The target is a bacterial DUF488 domain-containing protein, and the sequence used here may be just one domain of it. Its binding site spans strands, neighbouring helices and loops, and the binder is a 124-residue nanobody that meets it through the CDR3 loop. All structures and binding effects below are computed predictions, and none is an experimental measurement.

Target sequence: MDKIPDHCIKFIITRFPPKWLDISKYPGTFIVKALSPSQTLLLEYKQNNDWDWYMEEFKKEMQGMSMMATLKQLEDALRVGKDICLICYEKDYTRCHRSILGQYFQNKGFQWREL

Starting nanobody: QVQLVESGGGSVQAGGSLRLSCAASGSISSFPMVAWFRQAPGKGREGVAVIGDGIRYADAVKGRFTISQDNAKNTLYLQMNSLKPEDTAMYYCAAMNIDAEGPLDSLILIMAYWGQGTQVTVSS

Backbone model:
């Protein structure tokens, strides 16, 4: 059981979610791969295990047009009072690109909490 | 900031066809997801068809409705064939900047831009 509030719009930001996850059972839950590291970056990280390099490369990917458009729509939703939860299904949940996205939104003046 | 304007609604007898159009003020091809929704009198707004990573339809319209997009004309279409009285509703065009994978019925929660609607009435 996740401790995520029911009213929260839930975005799964894991590029390869677990096979057991059936999002059709969870209203308000979506997979948004545009907020995930590219497949290439993810696979390189899985081989080299270099967390600091991975975070810096993901920050570069965040400057891409697709992710910037997605981030802009999330900012607009937050400004009108929507609650959004980013959900990461990485094996080591303490090493997830979610923290970089959290910092982005905090720098824009939004409230951000790790659960 | 983006305006969506529907047209092509009207009255038609059961079995007939209509084609709805949605003109966008910005480039429609820039939206990763575009969709048609409808709302019948006294009911909630429901998803009809979406173009995203693929094309999906509500069960009630599969085989009868076709969603399509003409980027040269900057227009989203809904071709509606074999219309039934149950299809009577206000039809809305919608779009968003997020390419989200999720149930069609949930997409209403995250659509960013909406048109004003066009009425479709199907009489027996």
């Amino acid at each position: 059981m996740d401790k995520i509030p029911d009213h929260c719009i839930k975005f799964i930001i894991t590029r390869f979610p677990p096979k057991w996850l059936d999002i059709s059972k969870y209203p308000g839950t979506f997979i948004v791969k545009a907020l995930s590291p590219s497949q290439t970056l993810l696979l390189e990280y899985k081989q080299n295990n270099d967390w600091d390099w991975y975070m810096e490369e993901f920050k570069k990917e965040m400057q891409g047009m697709s992710m910037m458009a997605t981030l802009k729509q999330l900012e607009d939703a937050l400004r009108v009072g929507k609650d959004i939860c980013l959900i990461c299904y990485e094996k080591d949940y303490t090493r997830c690109h979610r923290s970089i996205l959290g910092q982005y939104f905090q720098n824009k003046g939004f409230q951000w909490r790790e659960l | 900031q983006v305006q969506l304007v529907e047209s092509g609604g009207g009255s038609v007898q059961a079995g007939g066809s209509l084609r709805l159009s949605c003109a966008a003020s910005g480039s429609i091809s820039s939206f990763p997801m575009v969709a048609w929704f409808r709302q019948a009198p006294g009911k909630g707004r429901e998803g009809v068809a979406v173009i995203g990573d693929g094309i999906r339809y509500a069960d009630a319209v599969k085989g009868r409705f076709t969603i399509s997009q003409d980027n040269a004309k900057n227009t989203l279409y809904l071709q509606m064939n074999s219309l039934k009285p149950e299809d009577t509703a206000m039809y809305y065009c919608a779009a968003m900047n997020i390419d989200a994978e999720g149930p069609l019925d949930s997409l209403i929660l995250i659509m960013a831009y909406w048109g004003q609607g066009t009425q479709v009435t199907v009489s027996s």

Numbering runs sequentially along each chain rather than by an antibody scheme. Residues numbered 96 to 112 below belong to the nanobody's CDR3, and all lower numbers belong to the target.

The target's strands present a nonpolar patch of Ile9, Phe11, Phe30 and Val32, with Ala69, Thr70, Gln73 and Leu74 on a helix alongside. At the start, the nanobody's Ile98 and Ile110 lie against this patch, while Glu101 pairs its backbone with Ile31 and forms a salt bridge with Lys33.

## Round 1: positions 100 and 102

The mutations are alanine 100 to glycine and glycine 102 to alanine. Ala100 rests on the target's Phe30, and Gly102 only grazes Ile23, Thr29 and Phe30. The design ranks far worse than the start, which remains the running best. No reliable binding arrangement emerges, so there are no new contacts to read. Removing one methyl group may cost packing, or adding the other may strain the loop.

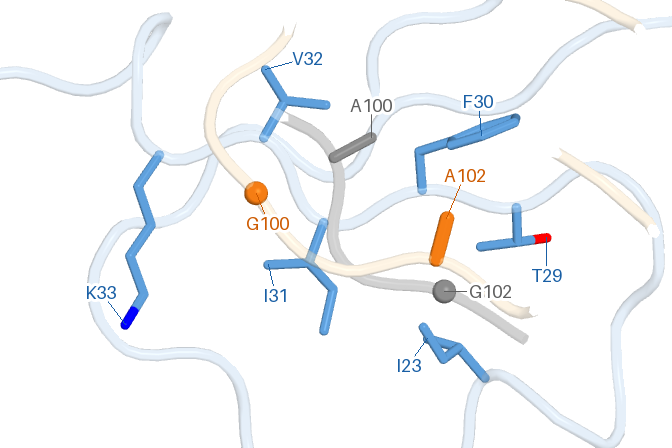
Alanine 100 to glycine and glycine 102 to alanine near Ile23, Phe30 and Ile31, with old side chains gray, new ones orange and target residues blue. Throughout, dashed lines are the polar contacts of just the one model drawn; the description keeps to bonds found in a majority of the models.

## Round 2: positions 103 and 110

Proline 103 to phenylalanine comes with isoleucine 110 to methionine. Pro103 brushes Ile23, Ser24 and Thr29, while Ile110 contacts Ile9, Phe11 and Phe30 and hydrogen-bonds to Gln73 through its backbone. Predicted affinity decreases sharply. The nanobody's placement is again uncertain, and neither mutation can be singled out.

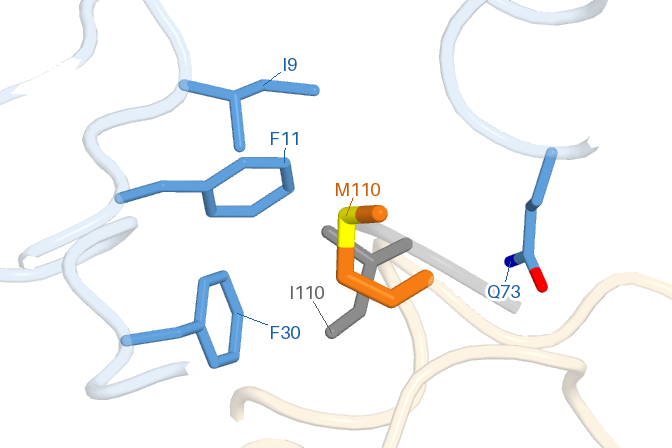
Isoleucine 110 to methionine beside Ile9, Phe11, Phe30 and Gln73.

## Round 3: positions 103 and 106

This round changes proline 103 to arginine and serine 106 to aspartate. Pro103 has only marginal contacts, and Ser106 sits against Phe30. The pair is predicted to stabilize the complex and becomes the running best.

Arg103 lies along Ser24 and Pro27. Asp106 keeps Phe30, adds Pro27 and Gly28, and hydrogen-bonds to the Gly28 backbone, although Ile110 loses Ile9. Engaging this target loop, where polar side chains can find exposed backbone, probably explains their joint gain.

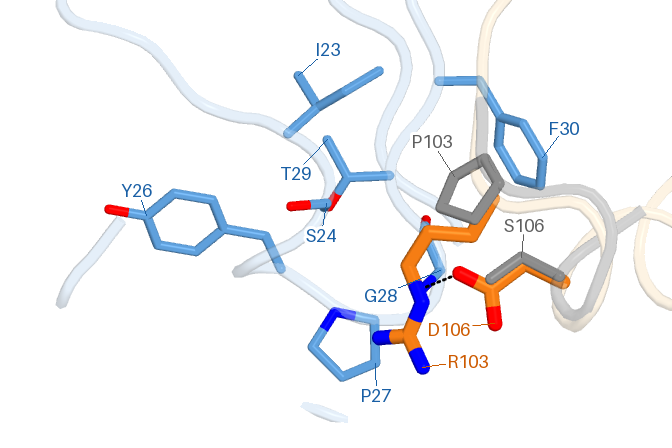
Proline 103 to arginine and serine 106 to aspartate near Ser24, Pro27, Gly28 and Phe30.

## Round 4: position 98

The mutation is isoleucine 98 to glutamine. In the running best, Ile98 touches Val32, Thr70, Gln73 and Leu74. Predicted affinity decreases, and the mutation is dropped.

Gln98 contacts Ala34 and hydrogen-bonds to Thr70 but leaves the other partners. Elsewhere, Glu101 gains Ile23 and Ile110 loses its bond to Gln73. An amide seems a poor exchange for hydrocarbon in this largely nonpolar spot.

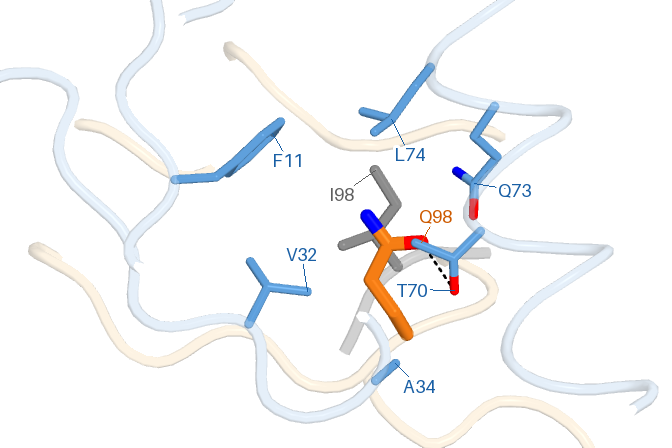
Isoleucine 98 to glutamine among Val32, Ala34, Thr70, Gln73 and Leu74.

## Round 5: positions 99 and 102

Aspartate 99 to serine is paired with glycine 102 to glutamine. Asp99 skims Ile31, Val32 and Lys33, and Gly102 is similarly peripheral. The result ranks worse than the running best.

Ser99 stays marginal, while Gln102 touches Ile23 and Phe30 and hydrogen-bonds to the backbone of Ile23, Tyr26 and Thr29. Glu101 regains its salt bridge and Leu109 meets Phe30, but Arg103 loses Pro27 and Asp106 loses Gly28. A side chain at 102 may make its contacts at its neighbours' expense.

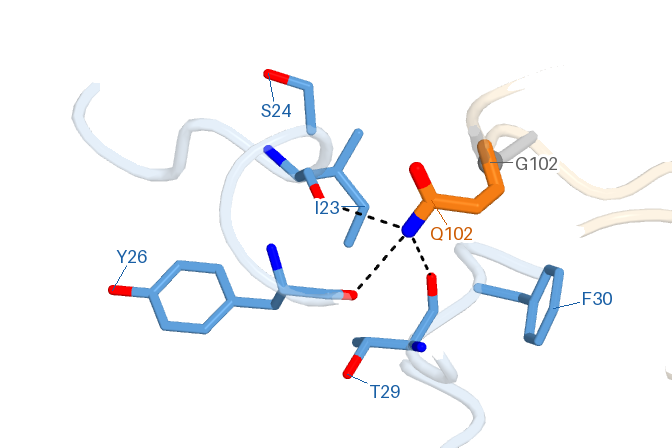
Glycine 102 to glutamine near Ile23, Tyr26, Thr29 and Phe30.

## Round 6: position 97

Here the change is asparagine 97 to serine. Asn97 touches Ala69, and its backbone hydrogen-bonds to Gln73. Predicted affinity is essentially unchanged, so Asn97 stays. Ser97 keeps both interactions and also leans on Gln73, suggesting that the asparagine amide adds little.

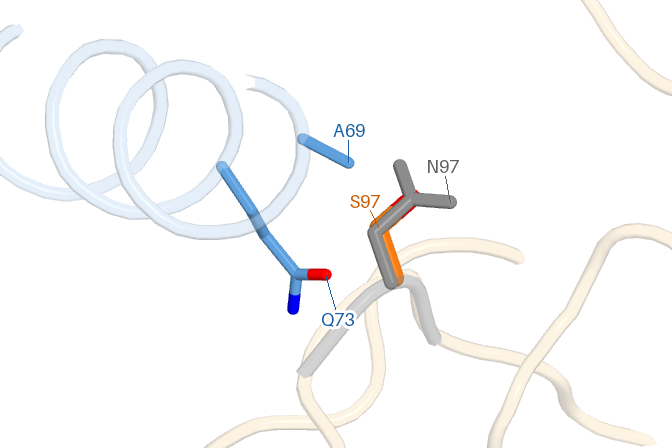
Asparagine 97 to serine beside Ala69 and Gln73.

## Round 7: positions 98 and 109

Isoleucine 98 to glutamine returns, now with leucine 109 to aspartate. Ile98 sits between Val32 and the helix, and the Leu109 backbone hydrogen-bonds to Lys82. The mutations are predicted to destabilize the complex and are set aside.

Gln98 touches Val32, Ala34 and Thr70 but misses Gln73 and Leu74. Asp109 loses the backbone bond and only brushes Ile9 and Lys82. Glutamine alone already ranks worse, so the aspartate's share is unclear.

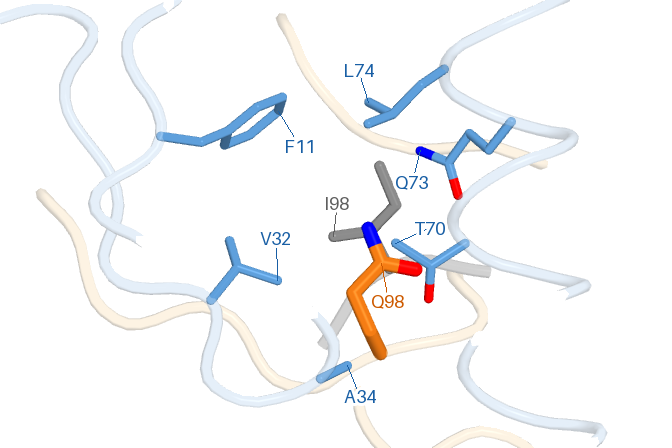
Isoleucine 98 to glutamine with Val32, Ala34, Thr70 and Leu74.

## Round 8: positions 98 and 102

The mutations are isoleucine 98 to valine and glycine 102 to asparagine. Ile98 extends as far as Leu74, while Gly102 hardly meets the target. This design ranks worse.

Val98 holds Val32, Thr70 and Gln73, with a backbone bond to Gln73, but falls short of Leu74. Asn102 settles on Phe30, where Leu109 replaces Leu107, and the Glu101 salt bridge reappears. Either shorter reach at 98 or crowding at 102 could be responsible.

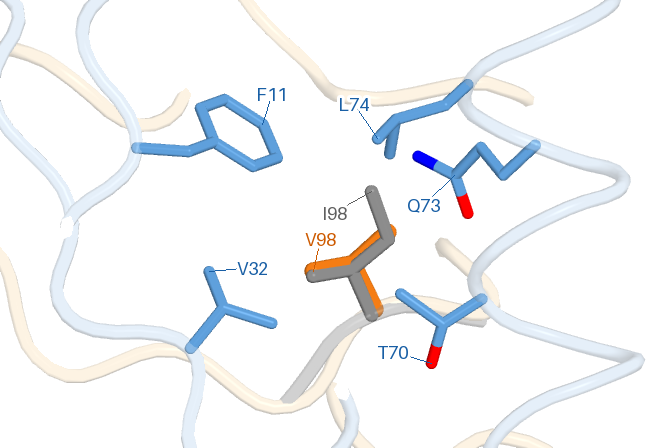
Isoleucine 98 to valine near Val32, Thr70, Gln73 and Leu74.

## Round 9: position 96

This round tests methionine 96 to serine. Met96 makes only glancing contact with Gln73. Predicted affinity increases, and Ser96 joins the running best.

The serine hydrogen-bonds to Gln73. The Asn97 backbone also gains a bond to Thr70, and Leu109 comes against Phe30. A small hydroxyl probably suits the target's amide better than a long nonpolar chain does, and may let the loop settle closer.

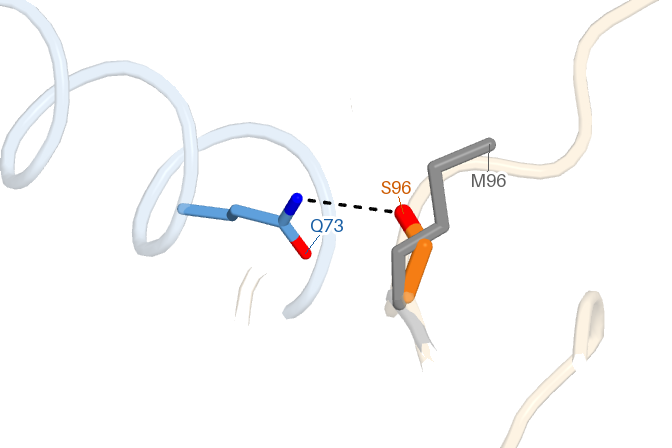
Methionine 96 to serine beside Gln73.

## Round 10: positions 98 and 106

Isoleucine 98 to methionine is combined with aspartate 106 to serine, the starting residue. Ile98 now touches Val32, Thr70 and Gln73. Asp106 contacts Pro27, Gly28 and Phe30 and bonds to the Gly28 backbone. The design ranks better, and both mutations carry forward.

Met98 gives up Val32 and Thr70 for Phe11 and Leu74 while keeping Gln73. Ser106 retains Phe30 and the Gly28 bond, which evidently needs no charge, and Asn97 loses its Thr70 bond. Methionine's flexible nonpolar reach is a plausible benefit, but the serine may also contribute.

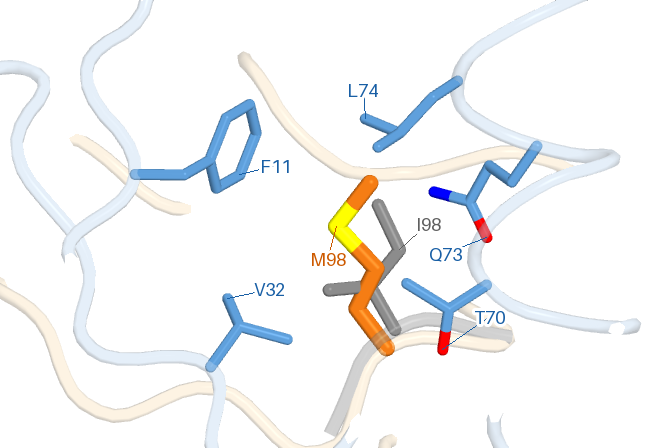
Isoleucine 98 to methionine among Phe11, Val32, Gln73 and Leu74.

## Round 11: position 100

The mutation is alanine 100 to tyrosine, at a residue resting on Phe30. It is predicted to destabilize the complex severely and is discarded. Tyr100 still touches Phe30, and Asn97 regains its Thr70 bond, so the contacts do not explain the loss. The space may be too tight for a ring.

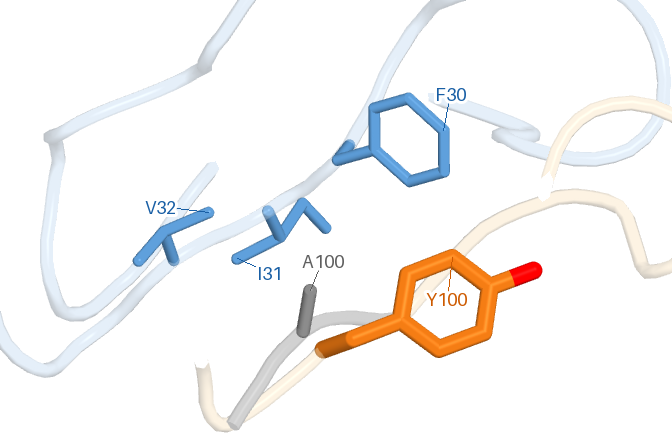
Alanine 100 to tyrosine near Phe30, Ile31 and Val32.

## Round 12: positions 97 and 107

Asparagine 97 to leucine accompanies leucine 107 to phenylalanine. Asn97 meets Ala69 and bonds to Gln73, while Leu107 lies on Phe30. The design ranks about level with the running best, which stands. Leu97 preserves those interactions and adds contact with Gln73, and Phe107 stays on Phe30. Both positions appear to have room for alternatives.

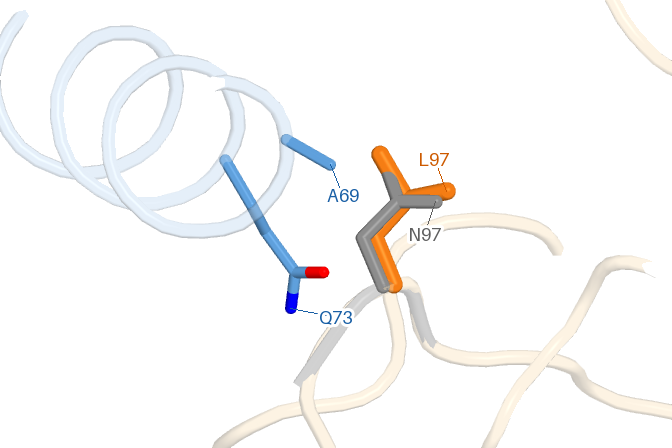
Asparagine 97 to leucine beside Ala69 and Gln73.

## Round 13: position 99

The change is aspartate 99 to asparagine, at a residue on the fringe of Ile31, Val32 and Lys33. Predicted affinity holds steady, and Asp99 is retained. Asn99 is equally peripheral, so the negative charge seems to matter little despite the nearby lysine.

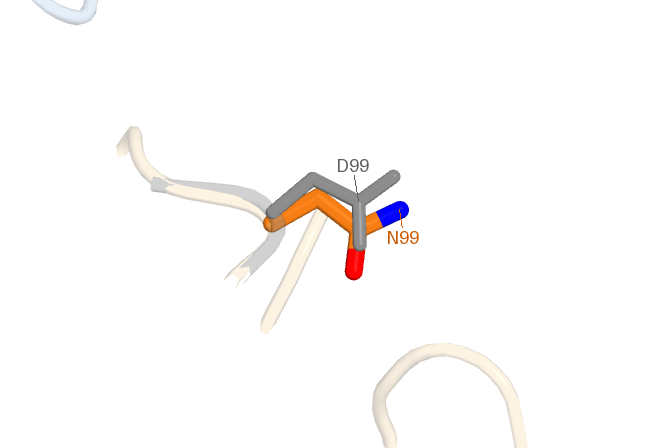
Aspartate 99 to asparagine, with no target residue close enough to draw.

## Round 14: positions 102 and 106

Glycine 102 to asparagine is tried with serine 106 to phenylalanine. Gly102 lightly touches Ile23, Thr29 and Phe30, and Ser106 contacts Phe30 and bonds to Gly28. The pair ranks far worse.

Asn102 touches Phe30 and bonds to the Thr29 backbone, while Phe106 covers Pro27 and Phe30 but cannot make the serine's bond. Asn97 and Met98 gain interactions with Gln73 and Val32, respectively. However, Glu101 loses its pairing with Ile31 and Arg103 loses Ser24, including a bond to its backbone. The added bulk probably displaces this stretch of CDR3.

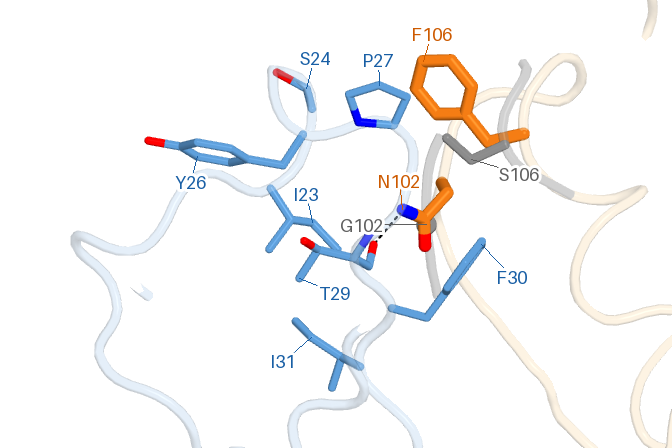
Glycine 102 to asparagine and serine 106 to phenylalanine near Pro27, Thr29, Phe30 and Ile31.

## Round 15: positions 96 and 109

The mutations are serine 96 to aspartate and leucine 109 to glycine. Ser96 bonds to Gln73, and Leu109 rests on Phe30. Predicted affinity decreases steeply, leaving the running best in place.

Asp96 still bonds to Gln73, while Gly109 leaves Phe30 and makes a backbone bond to Lys82. Asn97 gains a bond to Gln73, and Met98 trades Gln73 for Val32. Lost nonpolar cover, a looser loop or the new charge could each contribute.

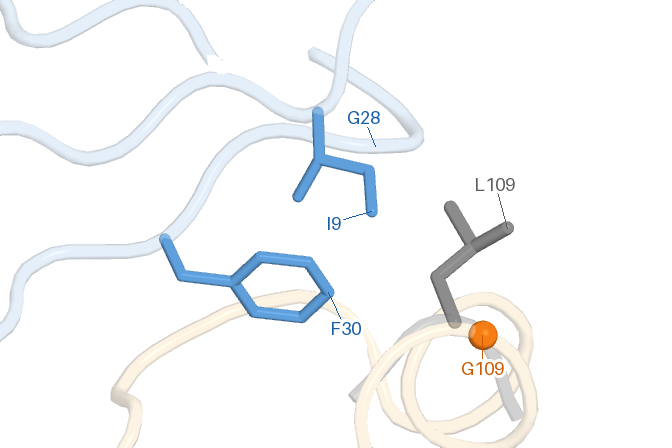
Leucine 109 to glycine near Ile9, Gly28 and Phe30.

## Round 16: positions 101 and 110

Glutamate 101 to lysine comes with isoleucine 110 to valine. Glu101 pairs its backbone with Ile31, and Ile110 touches Phe11 and Phe30 and bonds to Gln73. The ranking hardly moves, and neither is adopted. All these interactions persist. Position 101 seems to work through its backbone, tolerating a charge reversal, while valine preserves the branched nonpolar shape at 110.

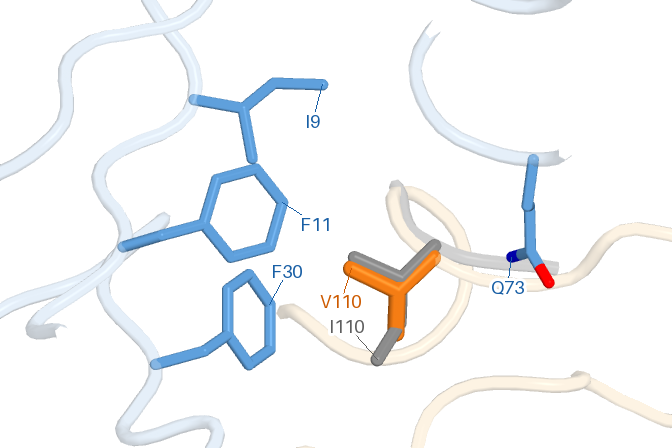
Isoleucine 110 to valine beside Ile9, Phe11, Phe30 and Gln73.

## Round 17: positions 96 and 97

This round makes serine 96 to threonine and asparagine 97 to serine. Both original residues bond to Gln73, and Asn97 also touches Ala69. Predicted stability is about the same, so the running best is unchanged. The replacements reproduce these contacts, with threonine presumably supplying an equivalent hydroxyl.

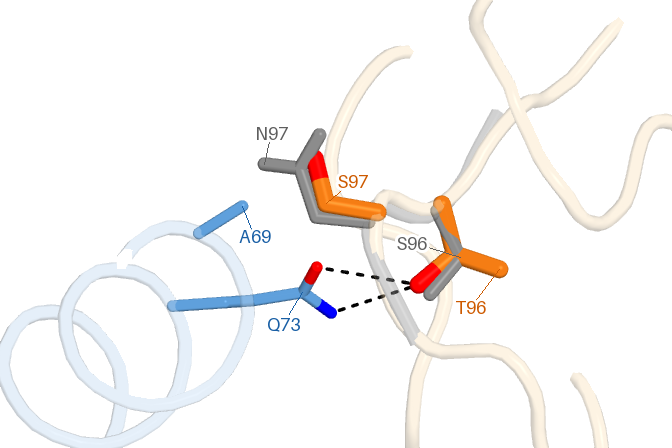
Serine 96 to threonine and asparagine 97 to serine beside Ala69 and Gln73.

## Round 18: positions 100 and 109

Alanine 100 to asparagine is paired with leucine 109 to methionine. Both original side chains lie against Phe30. The pair is predicted to destabilize the complex greatly and is not kept. Asn100 remains on Phe30, while Met109 shifts to Ile9 and Gly28. A larger, polar residue at 100 may fit badly, though the shift at 109 could also matter.

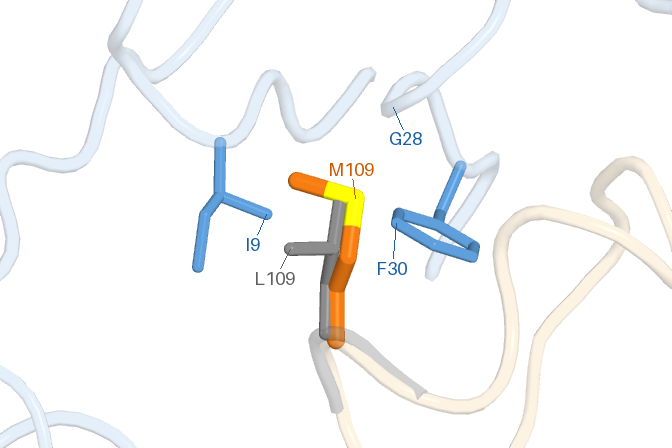
Leucine 109 to methionine near Ile9, Gly28 and Phe30.

## Round 19: positions 96 and 110

Serine 96 to threonine is combined with isoleucine 110 to glutamate. Ser96 and the Ile110 backbone bond to Gln73, and Ile110 contacts Phe11 and Phe30. The design ranks far worse and is dropped.

The Gln73 bonds and the Phe30 contact survive, but Glu110 loses Phe11. Since Thr96 is tolerated in round 17, the likelier cause is a carboxylate against an aromatic patch, where shedding water is costly.

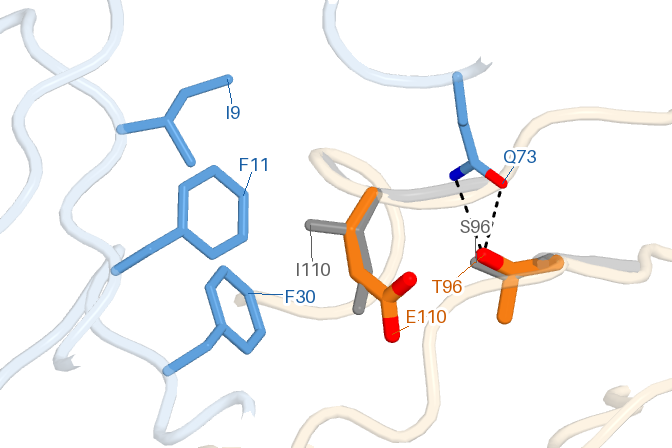
Serine 96 to threonine and isoleucine 110 to glutamate near Phe11, Phe30 and Gln73.

## The resulting design

The overall best is the design from round 10, which ranks far better than the start and has a confidently predicted interface. It carries methionine 96 to serine, isoleucine 98 to methionine and proline 103 to arginine, with position 106 back at serine.

Final nanobody: QVQLVESGGGSVQAGGSLRLSCAASGSISSFPMVAWFRQAPGKGREGVAVIGDGIRYADAVKGRFTISQDNAKNTLYLQMNSLKPEDTAMYYCAASNMDAEGRLDSLILIMAYWGQGTQVTVSS

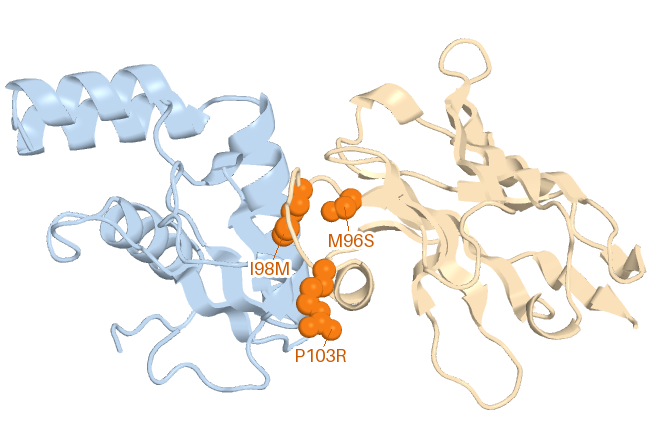
The whole final complex, with the target pale blue, the nanobody pale orange and side chains that differ from the start as orange spheres.

## What this target wants

The predictions favor nonpolar cover for the target's Phe11, Phe30 and Leu74. On the nanobody, that means methionine at 98, isoleucine or valine at 110, leucine at 109, leucine or phenylalanine at 107, and a small alanine at 100.

Around this patch, they favor hydrogen bonds: serine or threonine at 96 for Gln73, a small polar residue at 106 for the Gly28 backbone, and arginine at 103 for the Ser24 backbone. The nanobody's own backbone ties 97 and 110 to Gln73 and 101 to Ile31. Side chains at 97, 99 and 101 tolerate the replacements tried.

The clearest things to avoid are tyrosine at 100 and glutamine at 98, each unfavorable alone, followed by glutamate at 110. Every design that replaces Gly102 or Leu109 also ranks worse, although always with a second mutation present. Added hydrogen bonds do not by themselves raise predicted affinity, and they seem most useful when the existing packing and backbone pairing survive.